# Nanobody changes at the surface of a FeoA-like protein

A phenylalanine in one of the target's loops is the landmark of this site, with side chains from the nanobody's framework and binding loops (CDRs) gathered around it. The target is a ferrous iron transporter FeoA-like domain-containing protein from unclassified Candidatus Aminicenantes.

Target sequence, possibly a single domain: MISLLEAPQDKPLRIVAIQGPEGARRRLLSLGLRTGIMVELSSQAPFGGPVLVKDKEKGMCFALGRGIARRIQVDIVDGRK

Starting nanobody (VHH, 119 residues): QVKLEESGGGLVQAGRSLRLSCAASEHFSGLIAMGWFRQAPGKERESVAVIGILIDEKSYADSVKGRFTISRDNAKKTLYLQMNSLKPEDTAVYYCAAISQEDVGKASWGQGTQVTVSS

The two are predicted to dock like this:
Amino acid sequence: MISLLEAPQDKPLRIVAIQGPEGARRRLLSLGLRTGIMVELSSQAPFGGPVLVKDKEKGMCFALGRGIARRIQVDIVDGRK
Amino acid sequence: QVKLEESGGGLVQAGRSLRLSCAASEHFSGLIAMGWFRQAPGKERESVAVIGILIDEKSYADSVKGRFTISRDNAKKTLYLQMNSLKPEDTAVYYCAAISQEDVGKASWGQGTQVTVSS
């Protein structure tokens, strides 16, 4: 597993852990960012600062600061399954 | 598509303050992020401050940290930029921008408001 901040862009990813304080984790959970979901790190960054993350199931995009993104751990999903 | 209108610019002496406002045509709940950008004559447009809408996380350009504050009022559908300790180097047209969930790769831009800081 790797940090979302270090993950390849425009590839399917699965959230496997969210680190950090309970309050920050609960905020992410309330928005549907939880372990087990599929996300994608967008290669488009029109604002330059935060990363854009797409929830593949719901189609929603989120702007996440790099500190938050670093605490989200993901696996790269591939077709070997 | 969200429409954005900036206000609050003007001519101000160095060391003074201004507050910019950006009125949005729609509630912020459909947006991914909003921000303030600026462009001085002959220079490229640069990011000044950005706020993520759902996470409410703020970031700033190094040149404005500690002097500028981005904030918003969801009920008024208004984004703010408080600019303190202004310098002549802050002279620029300031733009409000937003990224919508409906078109992630394309920002919506306001028309801009001129800020001129005299020494």
């Amino acid at each position: 597993m790797i940090s979302l901040l270090e993950a390849p862009q425009d590839k399917p990813l699965r959230i496997v852990a969210i680190q950090g304080p309970e309050g920050a984790r609960r905020r992410l959970l309330s928005l549907g960012l939880r372990t087990g979901i599929m996300v994608e790190l967008s290669s488009q960054a029109p604002f330059g600062g935060p990363v854009l993350v797409k929830d593949k199931e719901k189609g929603m995009c989120f702007a996440l600061g790099r500190g938050i993104a670093r605490r989200i751990q993901v696996d790269i999903v591939d077709g070997r399954k | 598509q969200v429409k954005l209108e900036e206000s609050g610019g003007g001519l101000v002496q160095a060391g003074r303050s201004l507050r910019l406002s950006c009125a949005a045509s729609e509630h912020f709940s459909g947006l991914i992020a909003m921000g303030w950008f600026r462009q001085a004559p002959g220079k490229e447009r640069e990011s000044v401050a950005v706020i993520g809408i759902l996470i409410d996380e703020k970031s700033y350009a190094d040149s404005v940290k500690g002097r500028f504050t981005i904030s918003r009022d969801n009920a008024k559908k208004t984004l703010y930029l408080q600019m303190n300790s202004l310098k002549p180097e802050d002279t620029a047209v300031y733009y409000c921008a937003a990224i919508s969930q409906e078109d992630v790769g394309k920002a919506s831009w306001g028309q801009g408001t001129q800020v001129t800081v005299s020494s």

All structures and binding outcomes here are computed predictions, not laboratory measurements. Numbering runs sequentially along each chain and follows no antibody scheme.

The landmark, target Phe47, initially meets binder Ala33, Phe37, Val50, Ala97 and Ile99. Binder Ile32 and Leu54 lie against a target strand, while binder Gln101 and Glu57 hydrogen-bond to the target backbone at Cys61 and Gly65, respectively. Every change is in the binder, and each mutant is built on and compared with the baseline, the best design so far.

## p.Leu31Ile and p.Ile32Pro

With p.Leu31Ile and p.Ile32Pro in place, the binder is predicted to fall far short of the baseline. In CDR1, Leu31 has no consistent partner, whereas Ile32 rests on target Cys61, Phe62 and Ala63. The mutant cannot be placed reliably. Proline restricts the backbone and may distort this loop, though its effect cannot be separated from its neighbor's.

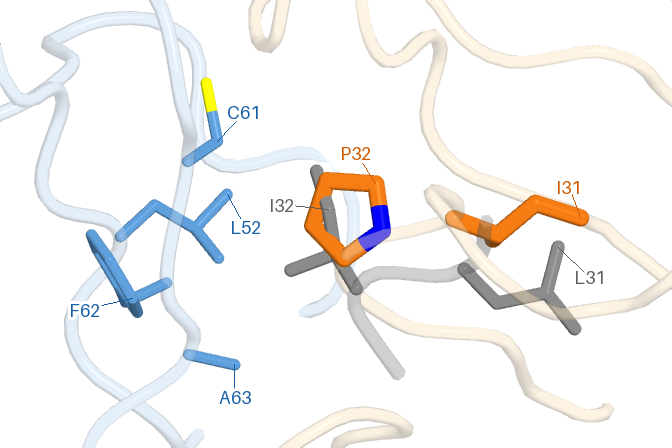
Binder p.Leu31Ile and p.Ile32Pro, with old side chains gray, new ones orange, and target Leu52, Cys61, Phe62 and Ala63 blue. In every panel, a dashed line is a polar contact in that particular model; the description keeps to bonds found in a majority of the models.

## p.Ile32Val and p.Val104Thr

Upon p.Ile32Val and p.Val104Thr, the complex is predicted to form much more readily. Binder Val32 keeps target Cys61, Phe62 and Ala63 as partners, and Thr104 in CDR3 touches target Cys61 just as valine does. The unchanged contacts do not explain the gain. A shorter side chain in CDR1 or a new hydroxyl in CDR3 may fit better, but neither is tested alone. Both changes enter the baseline.

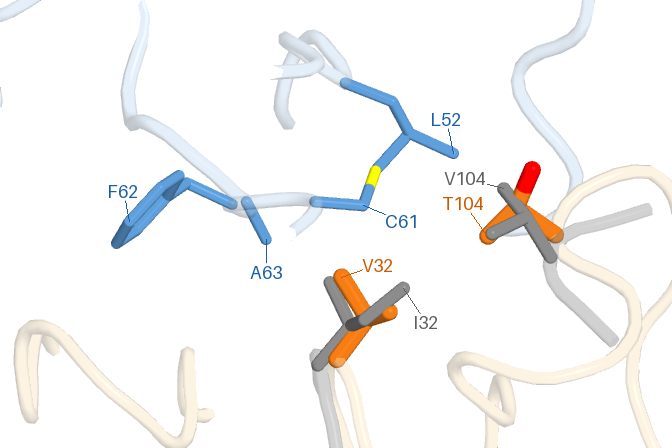
Binder p.Ile32Val and p.Val104Thr beside target Leu52, Cys61, Phe62 and Ala63.

## p.Gln101Trp

Applied to the baseline, p.Gln101Trp strongly disfavors predicted binding. Gln101 in CDR3 lies against target Met60 and Cys61 and hydrogen-bonds to the latter's backbone. With tryptophan, no dependable arrangement emerges. The rigid indole probably cannot reproduce the bond made by glutamine's slender, flexible amide side chain.

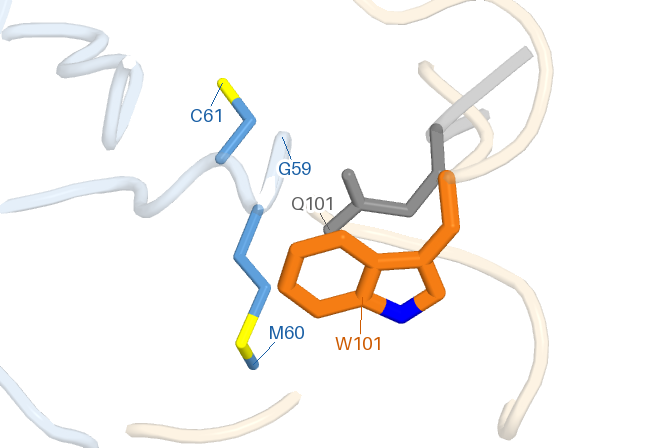
Binder p.Gln101Trp near target Gly59, Met60 and Cys61.

## p.Val32Phe and p.Lys106Arg

The predicted binding outlook for p.Val32Phe with p.Lys106Arg is strongly negative. Binder Val32 sits on the target strand from Cys61 to Ala63, while Lys106 in CDR3 only grazes target Pro46. The mutant's position on the target is uncertain. A phenyl ring may crowd the strand, although arginine could contribute despite preserving the charge.

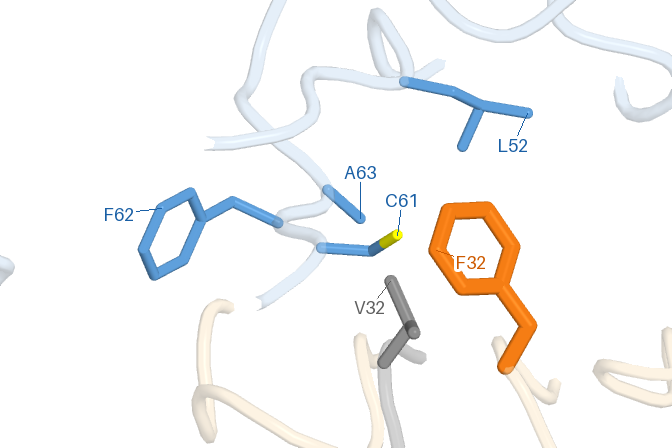
Binder p.Val32Phe with target Leu52, Cys61, Phe62 and Ala63.

## p.Lys106His

Adding p.Lys106His is expected to make binding much weaker. The binder's lysine brushes target Pro46, and histidine finds no lasting partner. So small a contact loss does not account for the result. Lysine's length or charge may matter indirectly, perhaps to the shape of CDR3.

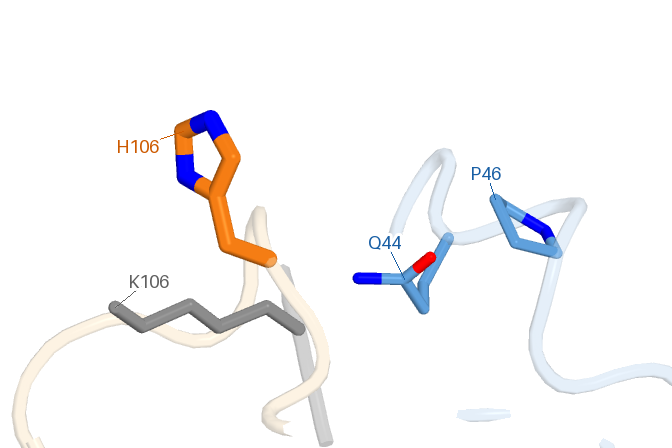
Binder p.Lys106His near target Gln44 and Pro46.

## p.Leu54Phe

With p.Leu54Phe in place, the binder is predicted to outperform the baseline. Leu54 in CDR2 contacts target Met60 and Phe62. Phenylalanine retains both and also reaches Leu31 on a target helix. The broader ring appears to span the hydrophobic surface between strand and helix more fully. This change is carried forward.

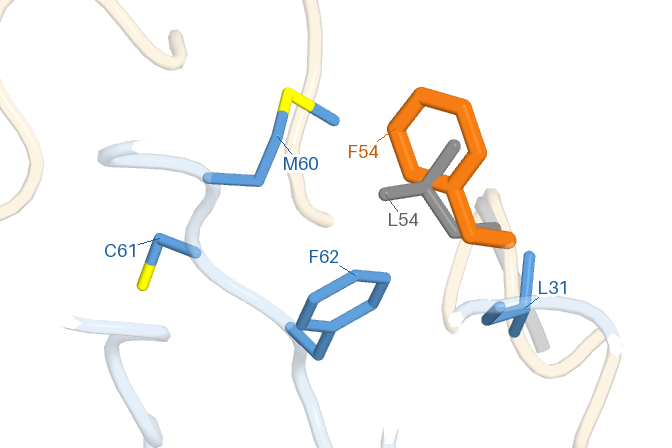
Binder p.Leu54Phe among target Leu31, Met60, Cys61 and Phe62.

## p.Gly52Met

Upon p.Gly52Met, the modelled complex forms more readily. Gly52 in CDR2 has no side chain and scarcely reaches target Ala63. Methionine extends across target Pro50, Ala63, Leu64 and Gly65, and binder Ile55 gains contacts with the helical target residues Leu28 and Ile68. The flexible, nonpolar side chain plausibly fills vacant space and helps seat the loop. Met52 joins Val32, Phe54 and Thr104 in the baseline.

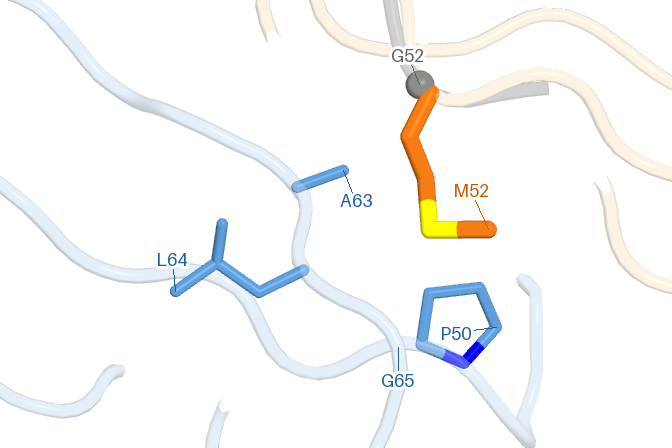
Binder p.Gly52Met beside target Pro50, Ala63, Leu64 and Gly65.

## p.Gln101Leu

Applied to the baseline, p.Gln101Leu is computed to disfavor binding heavily. Leucine is close to glutamine in size, but its side chain cannot hydrogen-bond to the backbone of target Cys61, and the mutant has no trustworthy placement. This suggests that the position depends on polar chemistry, and that bulk is not the whole explanation for tryptophan's result.

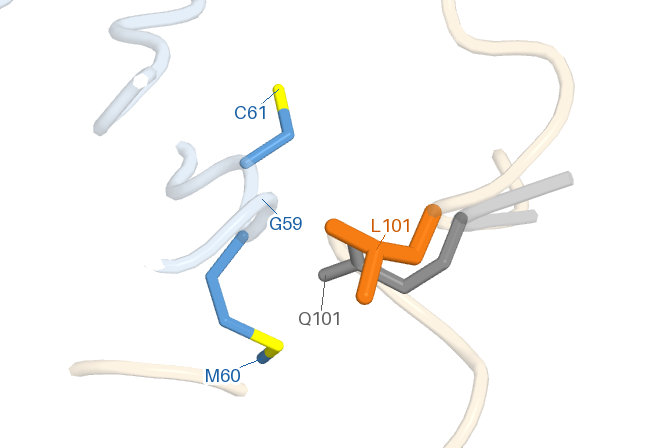
Binder p.Gln101Leu, laid onto the earlier design's pose, with target Gly59, Met60 and Cys61.

## p.Gln101Ile

For p.Gln101Ile, the computed binding outlook is sharply negative. Where the binder's glutamine touches and hydrogen-bonds to target Cys61, isoleucine offers only a branched hydrocarbon, and the complex is again poorly defined. Differently shaped nonpolar residues fare alike, pointing to the missing amide as the likely cause.

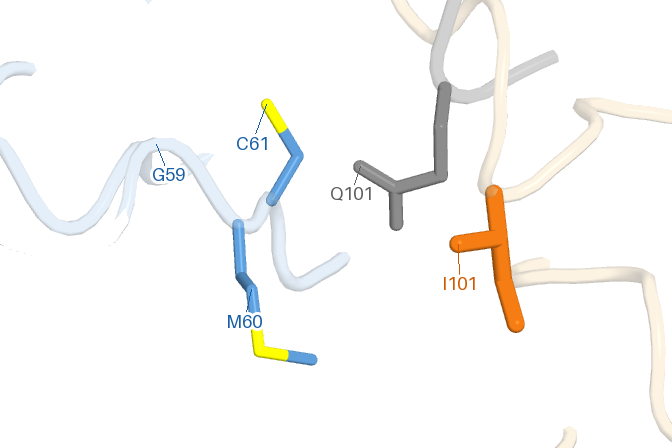
Binder p.Gln101Ile near target Gly59, Met60 and Cys61.

## p.Phe54Gly and p.Ile99Leu

Adding p.Phe54Gly and p.Ile99Leu is expected to make binding weaker. Binder Gly54 gives up target Met60 and Phe62 and only skims target Leu31. In CDR3, Leu99 keeps target Pro46 and Phe47 and adds target Leu52, while binder Gln101 picks up target Met60. Losing the ring probably outweighs these additions, though the leucine may carry its own cost.

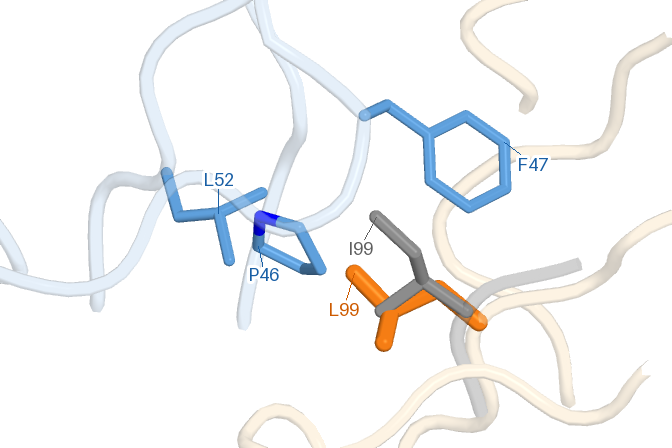
Binder p.Ile99Leu with target Pro46, Phe47 and Leu52.

## p.Gly105Trp

With p.Gly105Trp in place, the binder is predicted to underperform the baseline by a wide margin. Gly105 in CDR3 lightly touches target Gln44 and Pro46. Tryptophan makes only glancing contact with target Ser43 and Gln44, and binder Ile55 loses target Ile68. The large ring seems to find no pocket, and replacing flexible glycine may shift the binder's seating.

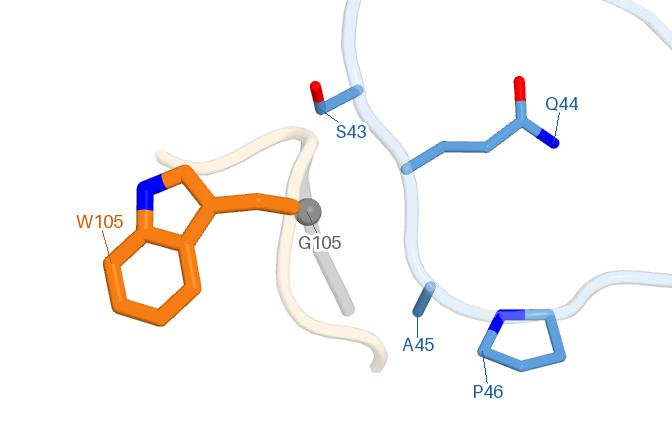
Binder p.Gly105Trp alongside target Ser43, Gln44, Ala45 and Pro46.

## p.Met34Asn

Upon p.Met34Asn, the complex is predicted to form far less readily. Met34 in CDR1 hardly meets target Phe47 and asparagine has no stable target contact, yet the interface rearranges. Binder Phe37 gains target Pro46, and binder Val50 and Ser59 gain target Pro50. Meanwhile, binder Ile55 leaves target Leu28 and Ile68, and binder Glu57 loses its bond to target Gly65. This methionine usually points into a nanobody's core, so a polar replacement may unsettle the support beneath the loops.

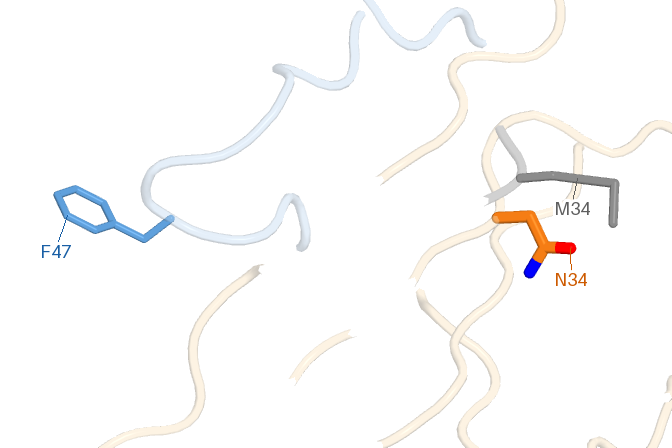
Binder p.Met34Asn near target Phe47.

## p.Phe54Ala and p.Gln101Val

Applied together, p.Phe54Ala and p.Gln101Val greatly disfavor modelled binding. Alanine removes the ring covering target Leu31, Met60 and Phe62, and valine removes the amide bonded to target Cys61. No convincing complex results. Earlier changes at binder position 101 suggest that losing glutamine could suffice, but this mutant cannot apportion the damage.

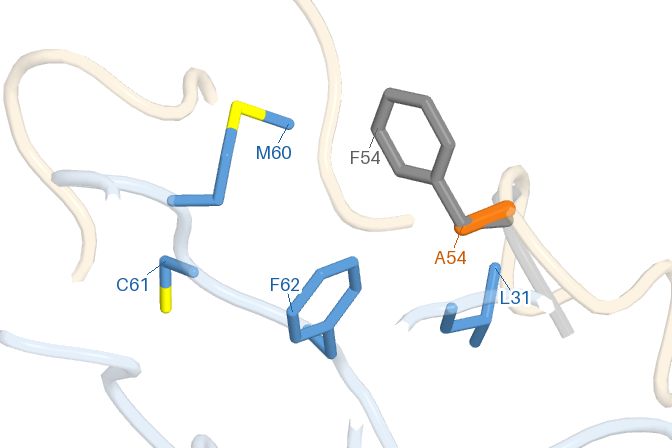
Binder p.Phe54Ala, laid onto the earlier design's pose, with target Leu31, Met60, Cys61 and Phe62.

## p.Phe54Tyr and p.Ile99Glu

The predicted binding outlook for p.Phe54Tyr with p.Ile99Glu is very poor. Binder Tyr54 retains target Leu31, Met60 and Phe62, and binder Glu99 adds target Leu52 to Pro46 and Phe47. However, binder Ile55 loses target Ile68, and binder Ala107 loses target Phe47. Placing a carboxylate among nonpolar residues is probably costly because it must shed water, although tyrosine's hydroxyl may also play a part.

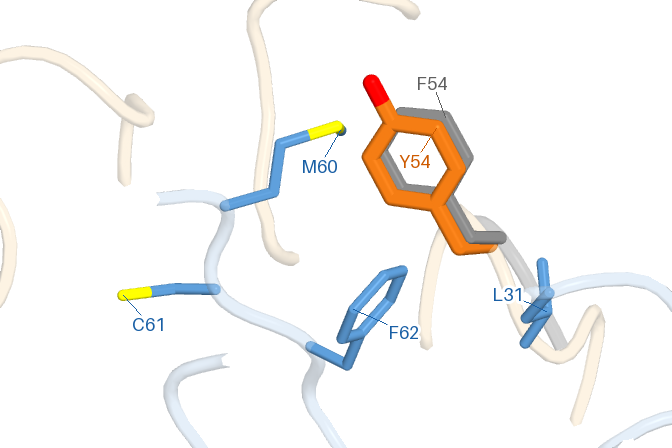
Binder p.Phe54Tyr among target Leu31, Met60, Cys61 and Phe62.

## p.Ile99Trp

Adding p.Ile99Trp is expected to weaken binding severely. Tryptophan trades isoleucine's partners, target Pro46 and Phe47, for target Pro50 and Leu52. Target Phe47 leaves binder Ala33 and Val50, meeting binder Arg45 instead and forming a backbone-to-backbone hydrogen bond with binder Ser47. Binder Phe37 gains target Gly49, while binder Val32 loses target Phe62. The indole appears to push the landmark ring out of its pocket, and the new contacts do not compensate.

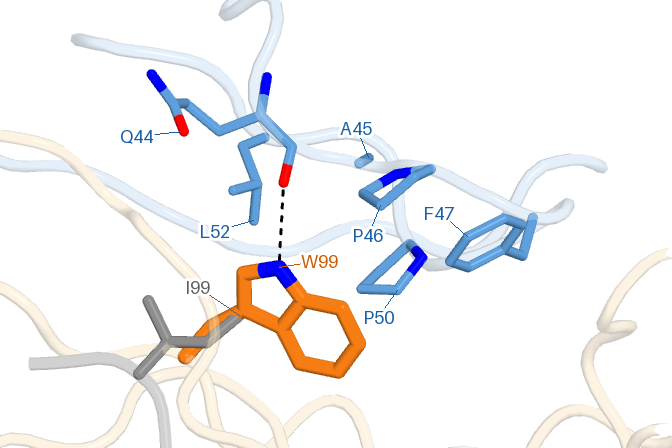
Binder p.Ile99Trp with target Gln44, Ala45, Pro46, Phe47, Pro50 and Leu52.

## p.Ala33Gly and p.Gly35Val

With p.Ala33Gly and p.Gly35Val in place, the binder is predicted to trail the baseline badly. In CDR1, Ala33 lies against target Phe47 and Gly35 just reaches it. The mutant has no well-defined position on the target. Removing alanine's methyl may strip part of the pocket wall, and valine may occupy room the ring needs. Either or both could be responsible.

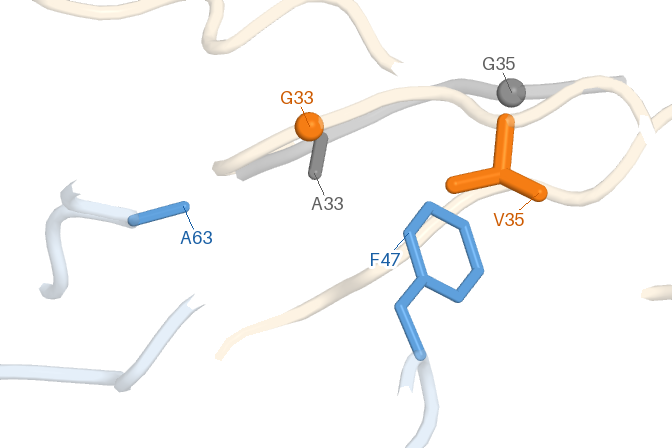
Binder p.Ala33Gly and p.Gly35Val, laid onto the earlier design's pose, with target Phe47 and Ala63.

## The resulting design

The best design carries p.Ile32Val, p.Gly52Met, p.Leu54Phe and p.Val104Thr. Its predicted binding is far better than that of the starting nanobody, and its interface is modelled with confidence.

Final sequence: QVKLEESGGGLVQAGRSLRLSCAASEHFSGLVAMGWFRQAPGKERESVAVIMIFIDEKSYADSVKGRFTISRDNAKKTLYLQMNSLKPEDTAVYYCAAISQEDTGKASWGQGTQVTVSS

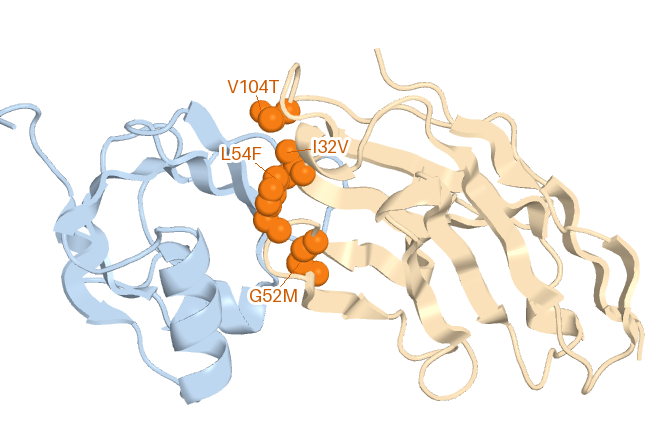
The whole final complex, with the target pale blue, the binder pale orange and side chains that differ from the start as orange spheres.

## What this target wants from a binder

The predictions favor a nonpolar pocket for target Phe47, lined by binder Ala33, Phe37, Val50, Ala97, Ile99 and Ala107. A medium aliphatic side chain seems to suit binder position 99. Tryptophan there is disfavored, as are the paired changes that put a charge at 99 or reshape positions 33 and 35.

Along the target strand, they favor binder Gln101, whose amide bonds to the backbone of target Cys61 and which no tested hydrophobic residue replaces. Compact Val32 and Thr104 are favored nearby on the binder, with the evidence applying to them as a pair.

In CDR2, they favor fuller hydrophobic coverage: flexible Met52 over target Pro50 and Ala63 through Gly65, aromatic Phe54 between strand and helix, and aliphatic Ile55 against target Leu28, Leu31, Leu64 and Ile68. Binder Glu57 adds a hydrogen bond to the backbone of target Gly65, though neither it nor Ile55 is varied here.

The predictions also favor keeping binder Met34, Gly105 and Lys106, despite their faint contact with the target. Added bulk appears useful where it reaches open hydrophobic surface, and is best avoided where it displaces target Phe47 or sacrifices a hydrogen bond to the target backbone.